The target is a bacterial 4a-hydroxytetrahydrobiopterin dehydratase.

Target sequence: MDKLTEEQINESMSSLPGWKHESGSIKKVFKTSSYPASMGFVTAIGGYCQKRNHHPDYILMKFKEVEVSFSTHSAGGITENDIEIARDLEKIPI

Starting minibinder sequence: GEIYSKEELKALAAEYAKSPEDEEPVKAVLEGFYNLLEIVDESERIRIDFDKSGDNVRVTGTFENDPDLPFTITSNLKMKVIQAFALKVQ

Predicted structure:
């Protein structure tokens, strides 16, 4: 999977509200209604990334926030896999 | 651990809604697995293993159709911090 150019990333990100390109990764902070809601959301994210065999740089859970960061280490940057996962995470109910 | 369908997870989570509040994290994790199966494949089943050590709860999910790709979530019940680890089996 080939590394995306800055222009390709910007174009893809235009349809992903709240996502930002930062330090070689794409990232979003999801707001949740409670600590249990955050736990449930992280559960779904983790399972989905495992099913896709494409894992985040990290998932950071706070009380009412979940931050995710994605990149493709083997490509040295952002690939279409990272973008696709971001799109799919937006489908998970919070 | 036992293996669950999406419908069984919904029923199990509802059963935990009747439990003491200290089981709220278990209910939330079960609802998370339910939501996961909503977007993966509604016919997919997942094995769920709980492992508690002190204040830490480790939950491992294993897809029936991808048994070599388990994933594990660890939560500390007192710190309200969870780290989700997606495991790649090589």
């Amino acid at each position: 999977m080939d590394k995306l150019t800055e222009e390709q990333i910007n174009e893809s990100m235009s349809s992903l509200p709240g996502w930002k390109h930062e330090s070689g990764s794409i990232k979003k902070v999801f707001k949740t209604s409670s600590y249990p809601a955050s736990m449930g959301f992280v559960t779904a994210i983790g399972g989905y990334c495992q099913k896709r065999n494409h894992h985040p740089d990290y998932i950071l859970m706070k009380f009412k926030e979940v931050e995710v960061s994605f990149s493709t280490h083997s490509a040295g940057g952002i690939t279409e896999n990272d973008i696709e996962i971001a799109r799919d995470l937006e489908k998970i109910p919070i | 651990g036992e293996i669950y369908s999406k419908e069984e997870l919904k029923a199990l989570a509802a059963e935990y809604a009747k439990s003491p509040e200290d089981e709220e994290p278990v209910k939330a994790v079960l609802e998370g697995f339910y939501n996961l199966l909503e977007i993966v494949d509604e016919s997919e089943r997942i094995r769920i293993d709980f492992d508690k050590s002190g204040d830490n709860v480790r939950v491992t999910g294993t897809f029936e159709n991808d048994p070599d790709l388990p994933f594990t979530i660890t939560s500390n019940l007192k710190m309200k911090v969870i780290q989700a680890f997606a495991l790649k089996v090589q």

All structures and binding effects here are computed predictions, not experimental measurements.

Trial 1 is Leu69→Lys, in a binder loop where the leucine only grazes the target's Gln50. The prediction is that this may render the binder more potent than the starting design. Lys69 hydrogen-bonds to the backbone of target Lys51, so a long polar side chain probably suits this spot better than a hydrocarbon. The replacement is kept.

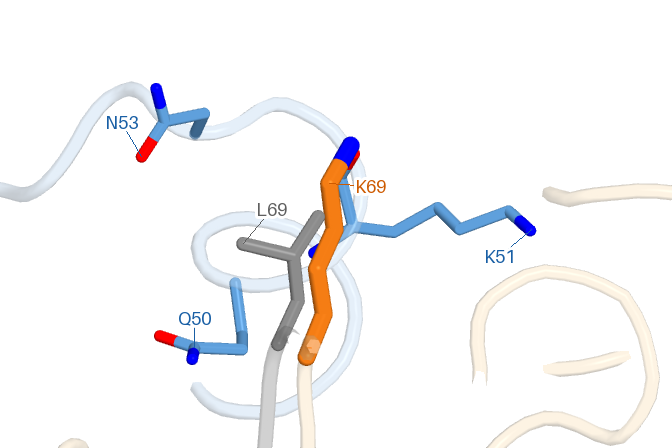
Leu69→Lys, with the old side chain gray, the new one orange, and target Gln50, Lys51 and Asn53 blue. Only one of the repeated predictions is pictured each time, with dashes for its possible hydrogen bonds; a bond that most other predictions lack is treated as absent in the text.

Trial 2 is Lys80→Val, in binder strand 5, where the lysine lies against target Tyr35 and Phe63. Predicted binding after the replacement: reduced, tentatively. Val80 only brushes target Tyr35 and Met61, and is likely too short to cover the aromatic rings as lysine's long carbon chain does. Lys80 stays.

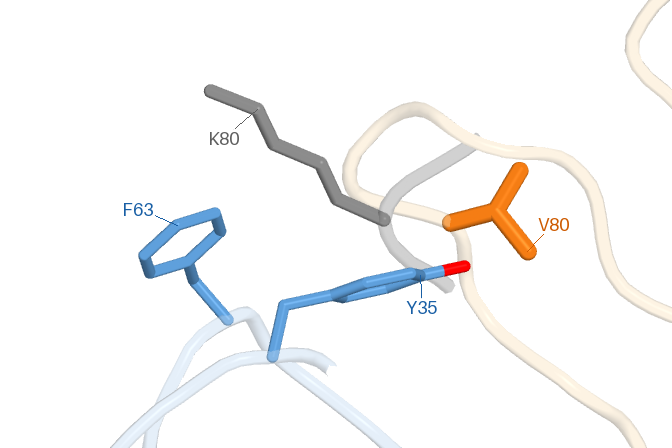
Lys80→Val, with target Tyr35 and Phe63.

Trial 3 is Glu44→Leu, at a binder loop residue that forms a salt bridge with target Lys51. The replacement seems to hurt predicted binding badly. No reliable bound arrangement emerges. Leucine cannot pair with a positive charge, which suggests that the salt bridge helps hold the binder in place. Glu44 stays.

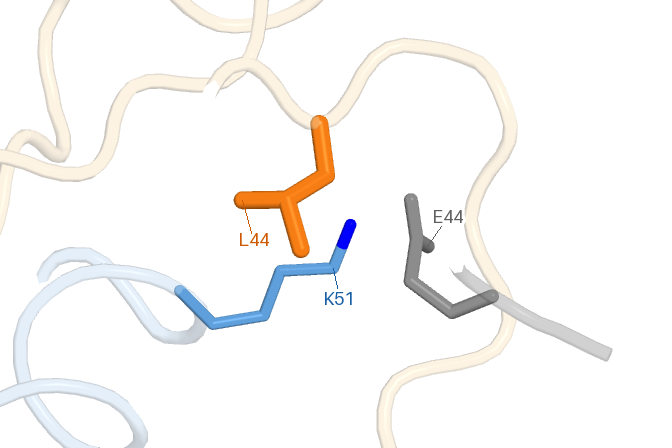
Glu44→Leu laid onto the earlier pose, with target Lys51.

Trial 4 combines Val29→Ile, Lys69→Glu and Lys88→Met. Val29, in binder helix 2, grazes target Met39 and Thr43. In the binder's loops, Lys69 bonds to the backbone of target Lys51, and Lys88 has no lasting contact. The combination appears to impair modelled binding severely. Ile29 rests on target Met39 and Met88 on target His55, while Glu69 gains a backbone hydrogen bond to target Gln50 and binder Pro70 loses its own. The charge reversal at 69 may be costly, but its effect is not isolated. None is kept.

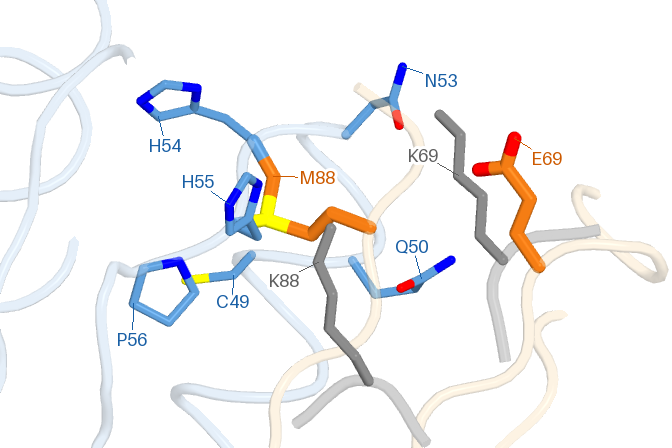
Lys88→Met and Lys69→Glu, with the old binder laid onto the new pose near target Gln50, Asn53 and His55.

Trial 5 combines Ile39→Glu, Ile82→Leu and Ala84→Trp. Ile39, in binder helix 2, nestles among target Tyr48, Lys91 and Ile92; the other two, in strand 5, have no steady partner. With these replacements, predicted binding would probably be heavily compromised. The binder shifts, and of the new residues only Leu82 holds a contact, with target Thr43 and Gly47. Binder Leu36 leaves target Ala44, and target Lys51 loses both its packing with binder Phe63 and its salt bridge with binder Asp66. A charge at the hydrophobic position 39 is one plausible cause. All three are dropped.

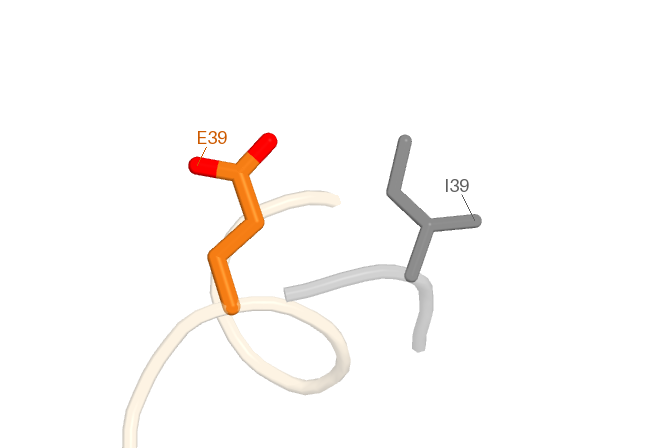
Ile39→Glu, with the old binder laid onto the new pose and no target residue close enough to draw.

Trial 6 is Ile39→Ser alone, at the same contact with target Tyr48, Lys91 and Ile92. The sequence containing it is predicted to bind far more loosely than the best design so far. The binder cannot be placed with confidence. Small, polar serine presumably lacks the hydrophobic bulk this patch needs, and Ile39 stays.

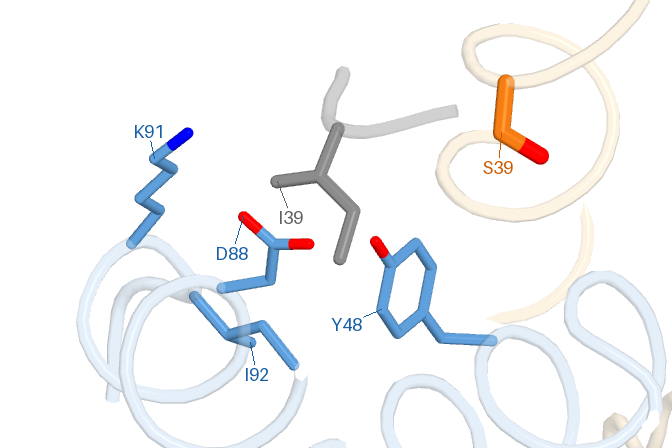
Ile39→Ser laid onto the earlier pose, with target Tyr48, Asp88, Lys91 and Ile92.

Trial 7 combines Phe33→Gln, Lys69→Trp and Leu87→Phe. Phe33, in binder helix 2, covers target Thr43, Lys69 bonds to the backbone of target Lys51, and Leu87, in strand 5, touches target Ile59. By prediction, the set may render the binder far less potent. The complex is too uncertain for new contacts to be read. Losing either the aromatic packing or the lysine's hydrogen bond could contribute. The set is discarded.

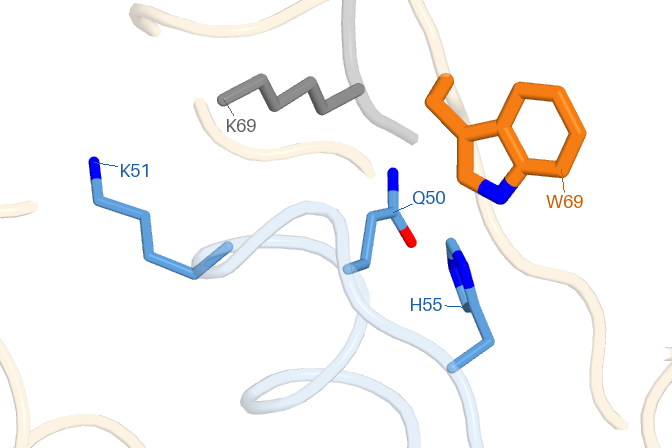
Lys69→Trp, with target Gln50, Lys51 and His55.

Trial 8 is Phe71→Gln, in binder strand 4, where the ring lies across target Gly46, Gly47 and Gln50. Computed binding after the replacement: sharply reduced, tentatively. No dependable pose is found. Glycines leave the target's helix backbone exposed, and a flat ring probably covers it much better than a flexible amide. Phe71 stays.

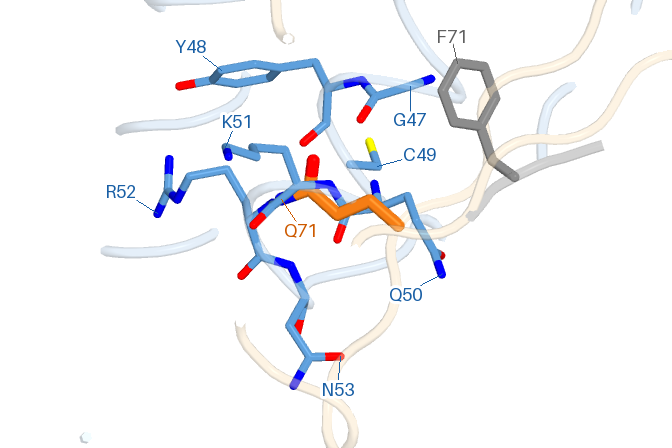
Phe71→Gln laid onto the earlier pose, with target Gly47, Tyr48, Gln50 and Lys51.

Trial 9 is Leu36→Pro, in binder helix 2, where the leucine sits against target Ala44, Gly47 and Tyr48. This seems to hurt predicted binding greatly. The binder's placement becomes uncertain. Proline lacks both leucine's reach and the backbone NH that a helix uses, so it may remove a contact and distort the helix at once. Leu36 stays.

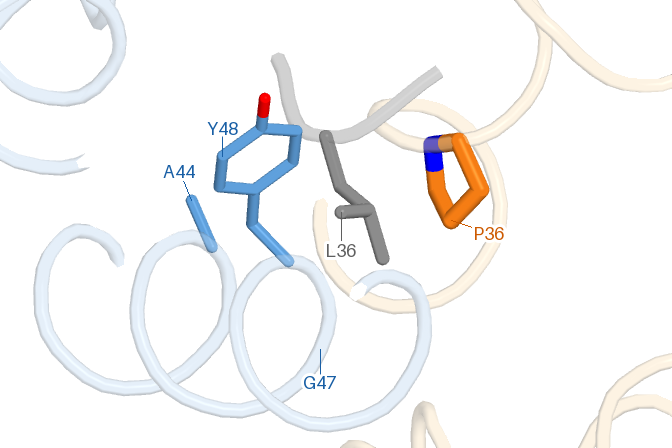
Leu36→Pro laid onto the earlier pose, with target Ala44, Gly47 and Tyr48.

Trial 10 pairs Ile39→Leu with Ile82→Met. Binder Ile39 touches target Tyr48, Lys91 and Ile92, while binder Ile82 has no lasting contact. The pair appears to improve predicted binding. Leu39 keeps the same partners, and Met82 reaches target Tyr35. The gain could come from leucine's different branching, methionine's flexible reach, or both. Both enter the best design so far.

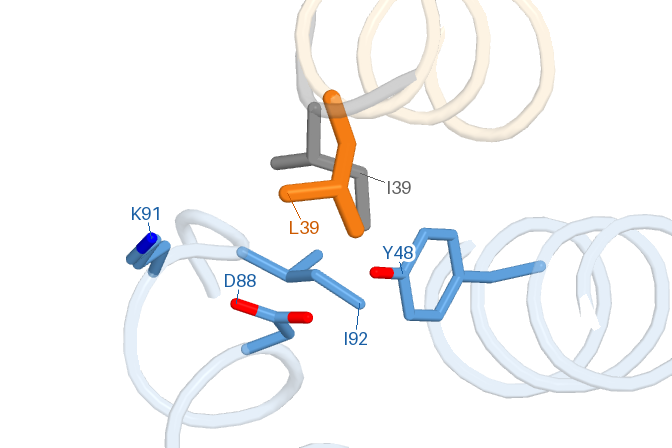
Ile39→Leu, with target Tyr48, Asp88, Lys91 and Ile92.

Trial 11 is Pro25→Phe, in binder helix 2, where the proline rests on target Met39. If this replacement were made, binding would be expected to weaken. Phe25 still meets that methionine, and binder Phe63, Lys69 and Ile73 gain packing against target Gly47, Gln50 and Met39, respectively. These contacts do not explain the decline; perhaps proline's rigidity helps shape this part of the helix. Pro25 stays.

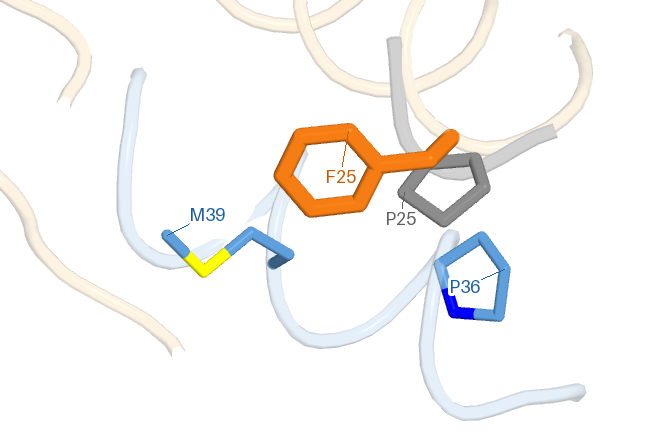
Pro25→Phe, with target Pro36 and Met39.

Trial 12 combines Ala28→Glu, Gly32→Ile and Leu87→Ala. In binder helix 2, Ala28 touches target Pro36, and Gly32 skims target Gly40, Thr43 and Ala44. Binder Leu87 now rests on target Pro56. The resulting sequence is computed to bind much more loosely. It yields no trustworthy pose. Larger side chains may crowd the closely fitting helix, and alanine at 87 may give up packing, but these effects cannot be separated. None is kept.

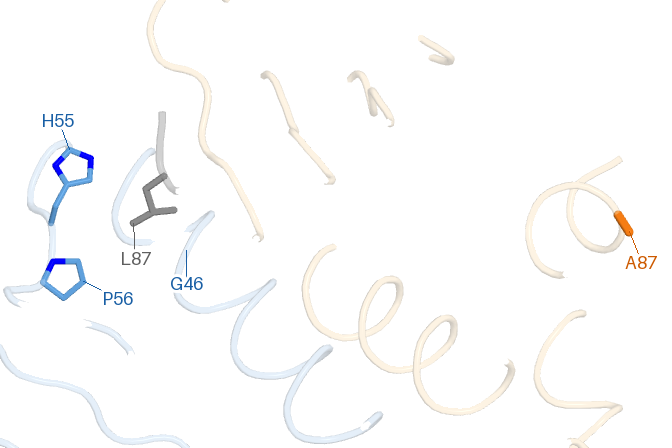
Leu87→Ala laid onto the earlier pose, with target Gly46, His55 and Pro56.

Trial 13 is Ser75→Phe, in binder strand 4, where the serine makes no steady contact. The prediction is that this may render the binder more potent than the best design so far. Phe75 settles against target Met39, Val42 and Met61, likely burying a hydrophobic patch that serine leaves unused. Binder Phe63 gains target Gly47, and binder Ile73 loses target Thr43. Binder Lys69 trades its bond to target Lys51 for packing and a backbone hydrogen bond with target Gln50. Phe75 is kept.

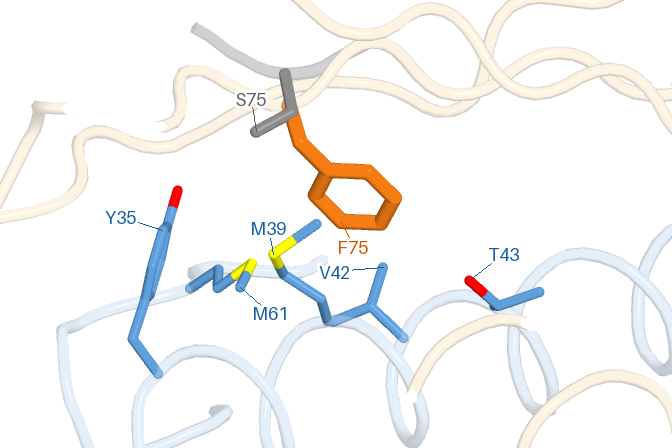
Ser75→Phe, with target Tyr35, Met39, Val42, Thr43 and Met61.

Trial 14 combines Glu2→Lys in binder strand 1, Ser19→Leu in a loop and Ala86→Glu in strand 5. None of the old residues steadily touches the target. Predicted binding after the replacements: improved, tentatively. The new residues make no lasting contact either. Elsewhere, binder Ile73 regains target Thr43, and target Tyr35 gains packing from binder Lys80 and a backbone hydrogen bond from binder Val81. Binder Phe85 loses its backbone bond with target Ile59, and binder Leu87 leaves target Gly46. The benefit seems indirect and cannot be assigned to one replacement. All three are carried forward.

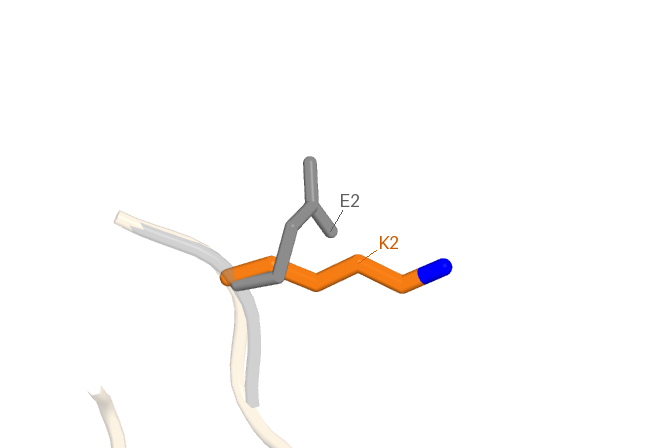
Glu2→Lys, with no target residue close enough to draw.

Trial 15 pairs Phe33→Leu with Leu39→Tyr in binder helix 2. Phe33 covers target Thr43, and Leu39 touches target Tyr48, Lys91 and Ile92. The pair seems to hurt modelled binding severely. Leu33 keeps its partner, while Tyr39 touches and hydrogen-bonds to target Asp88 but leaves target Ile92. Binder Phe71, Val81 and Met82 lose their contacts with target Gly46, Tyr35 and Ile59, respectively. Tyrosine may be too bulky here, though the lost ring at 33 could also matter. Neither is kept.

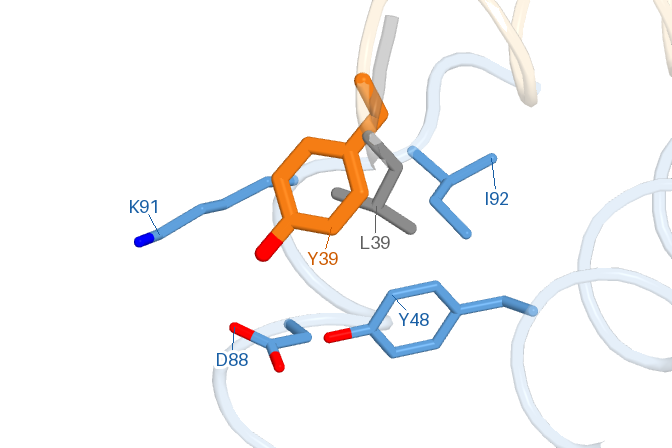
Leu39→Tyr, with target Tyr48, Asp88, Lys91 and Ile92.

Trial 16 is Pro70→Asn, at a binder loop residue whose backbone hydrogen-bonds to target Gln50. The replacement appears to impair predicted binding greatly. No convincing complex is obtained. Asparagine has the same backbone carbonyl, so proline probably matters by holding the loop in shape beside binder Phe71. Pro70 stays.

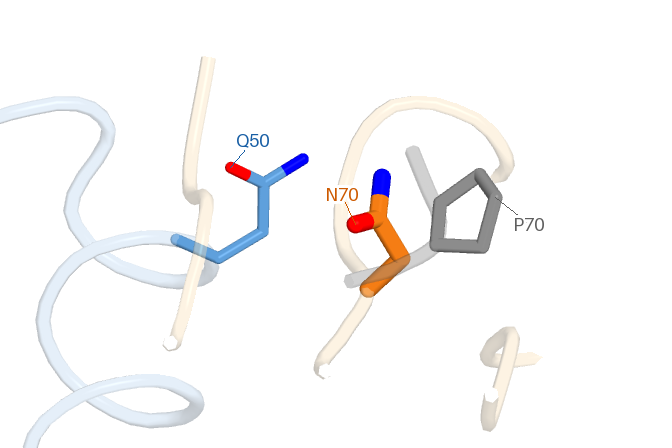
Pro70→Asn laid onto the earlier pose, with target Gln50.

Trial 17 is Ala28→Trp, in binder helix 2, where the alanine meets target Pro36. If it were made, computed binding would probably be compromised. Trp28 touches target Pro36 and Ala37, and binder Leu87 moves from target Gln50 to Gly46. Binder Val81 loses its hydrogen bond to target Tyr35, and binder Met82 leaves target Ile59. The large ring may nudge the binder enough to disturb strand 5. Ala28 stays.

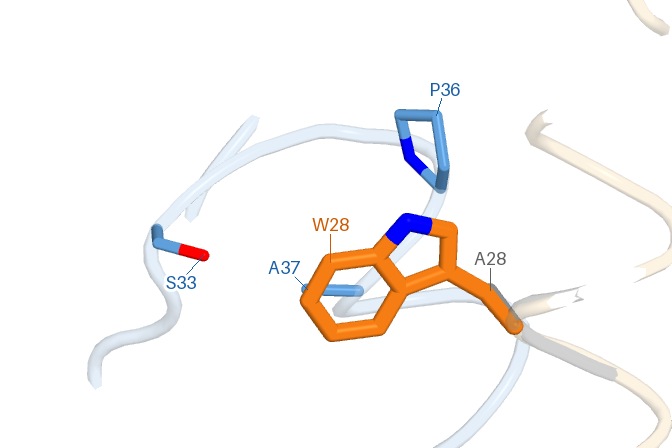
Ala28→Trp, with target Ser33, Pro36 and Ala37.

The best design overall comes from trial 14 and is predicted to bind far better than the start, with a confidently modelled interface. It carries Glu2→Lys, Ser19→Leu, Ile39→Leu, Leu69→Lys, Ser75→Phe, Ile82→Met and Ala86→Glu.

Final sequence: GKIYSKEELKALAAEYAKLPEDEEPVKAVLEGFYNLLELVDESERIRIDFDKSGDNVRVTGTFENDPDKPFTITFNLKMKVMQAFELKVQ

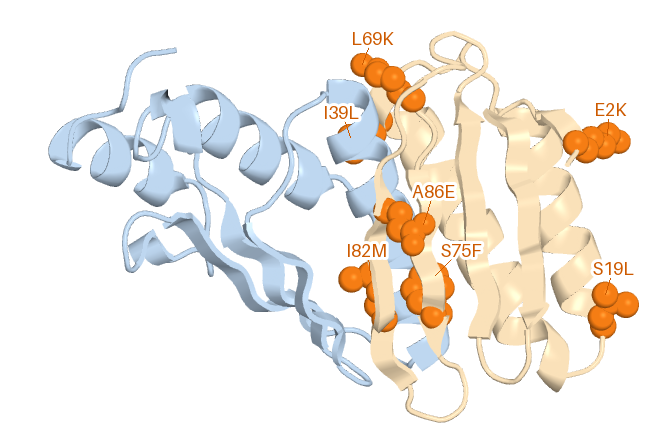
The final complex, with the target pale blue, the binder pale orange, and side chains that differ from the start as orange spheres.

The predictions favor a binder that covers the target's helical face from Tyr35 to Lys51 with well-fitted hydrophobic side chains. On binder helix 2, that means Leu36 against target Gly47 and Tyr48, and a medium aliphatic residue at 39 against target Tyr48, Lys91 and Ile92. Compact residues suit binder positions 25 and 28. On the binder's strands, the predictions favor aromatic rings at 71, over target Gly46 and Gly47, and at 75, against target Met39, Val42 and Met61, along with a long side chain at 80 beside target Tyr35 and Phe63.

Around target Gln50 and Lys51, they favor the binder's Lys69, a rigid Pro70 and an acidic residue at 44, which joins binder Asp66 in pairing with the target lysine. They disfavor removing that charge at 44, putting proline at 36, swapping the hydrophobic residues at 39 or 71 for polar ones, and adding large rings at 25 or 28, even when new contacts appear.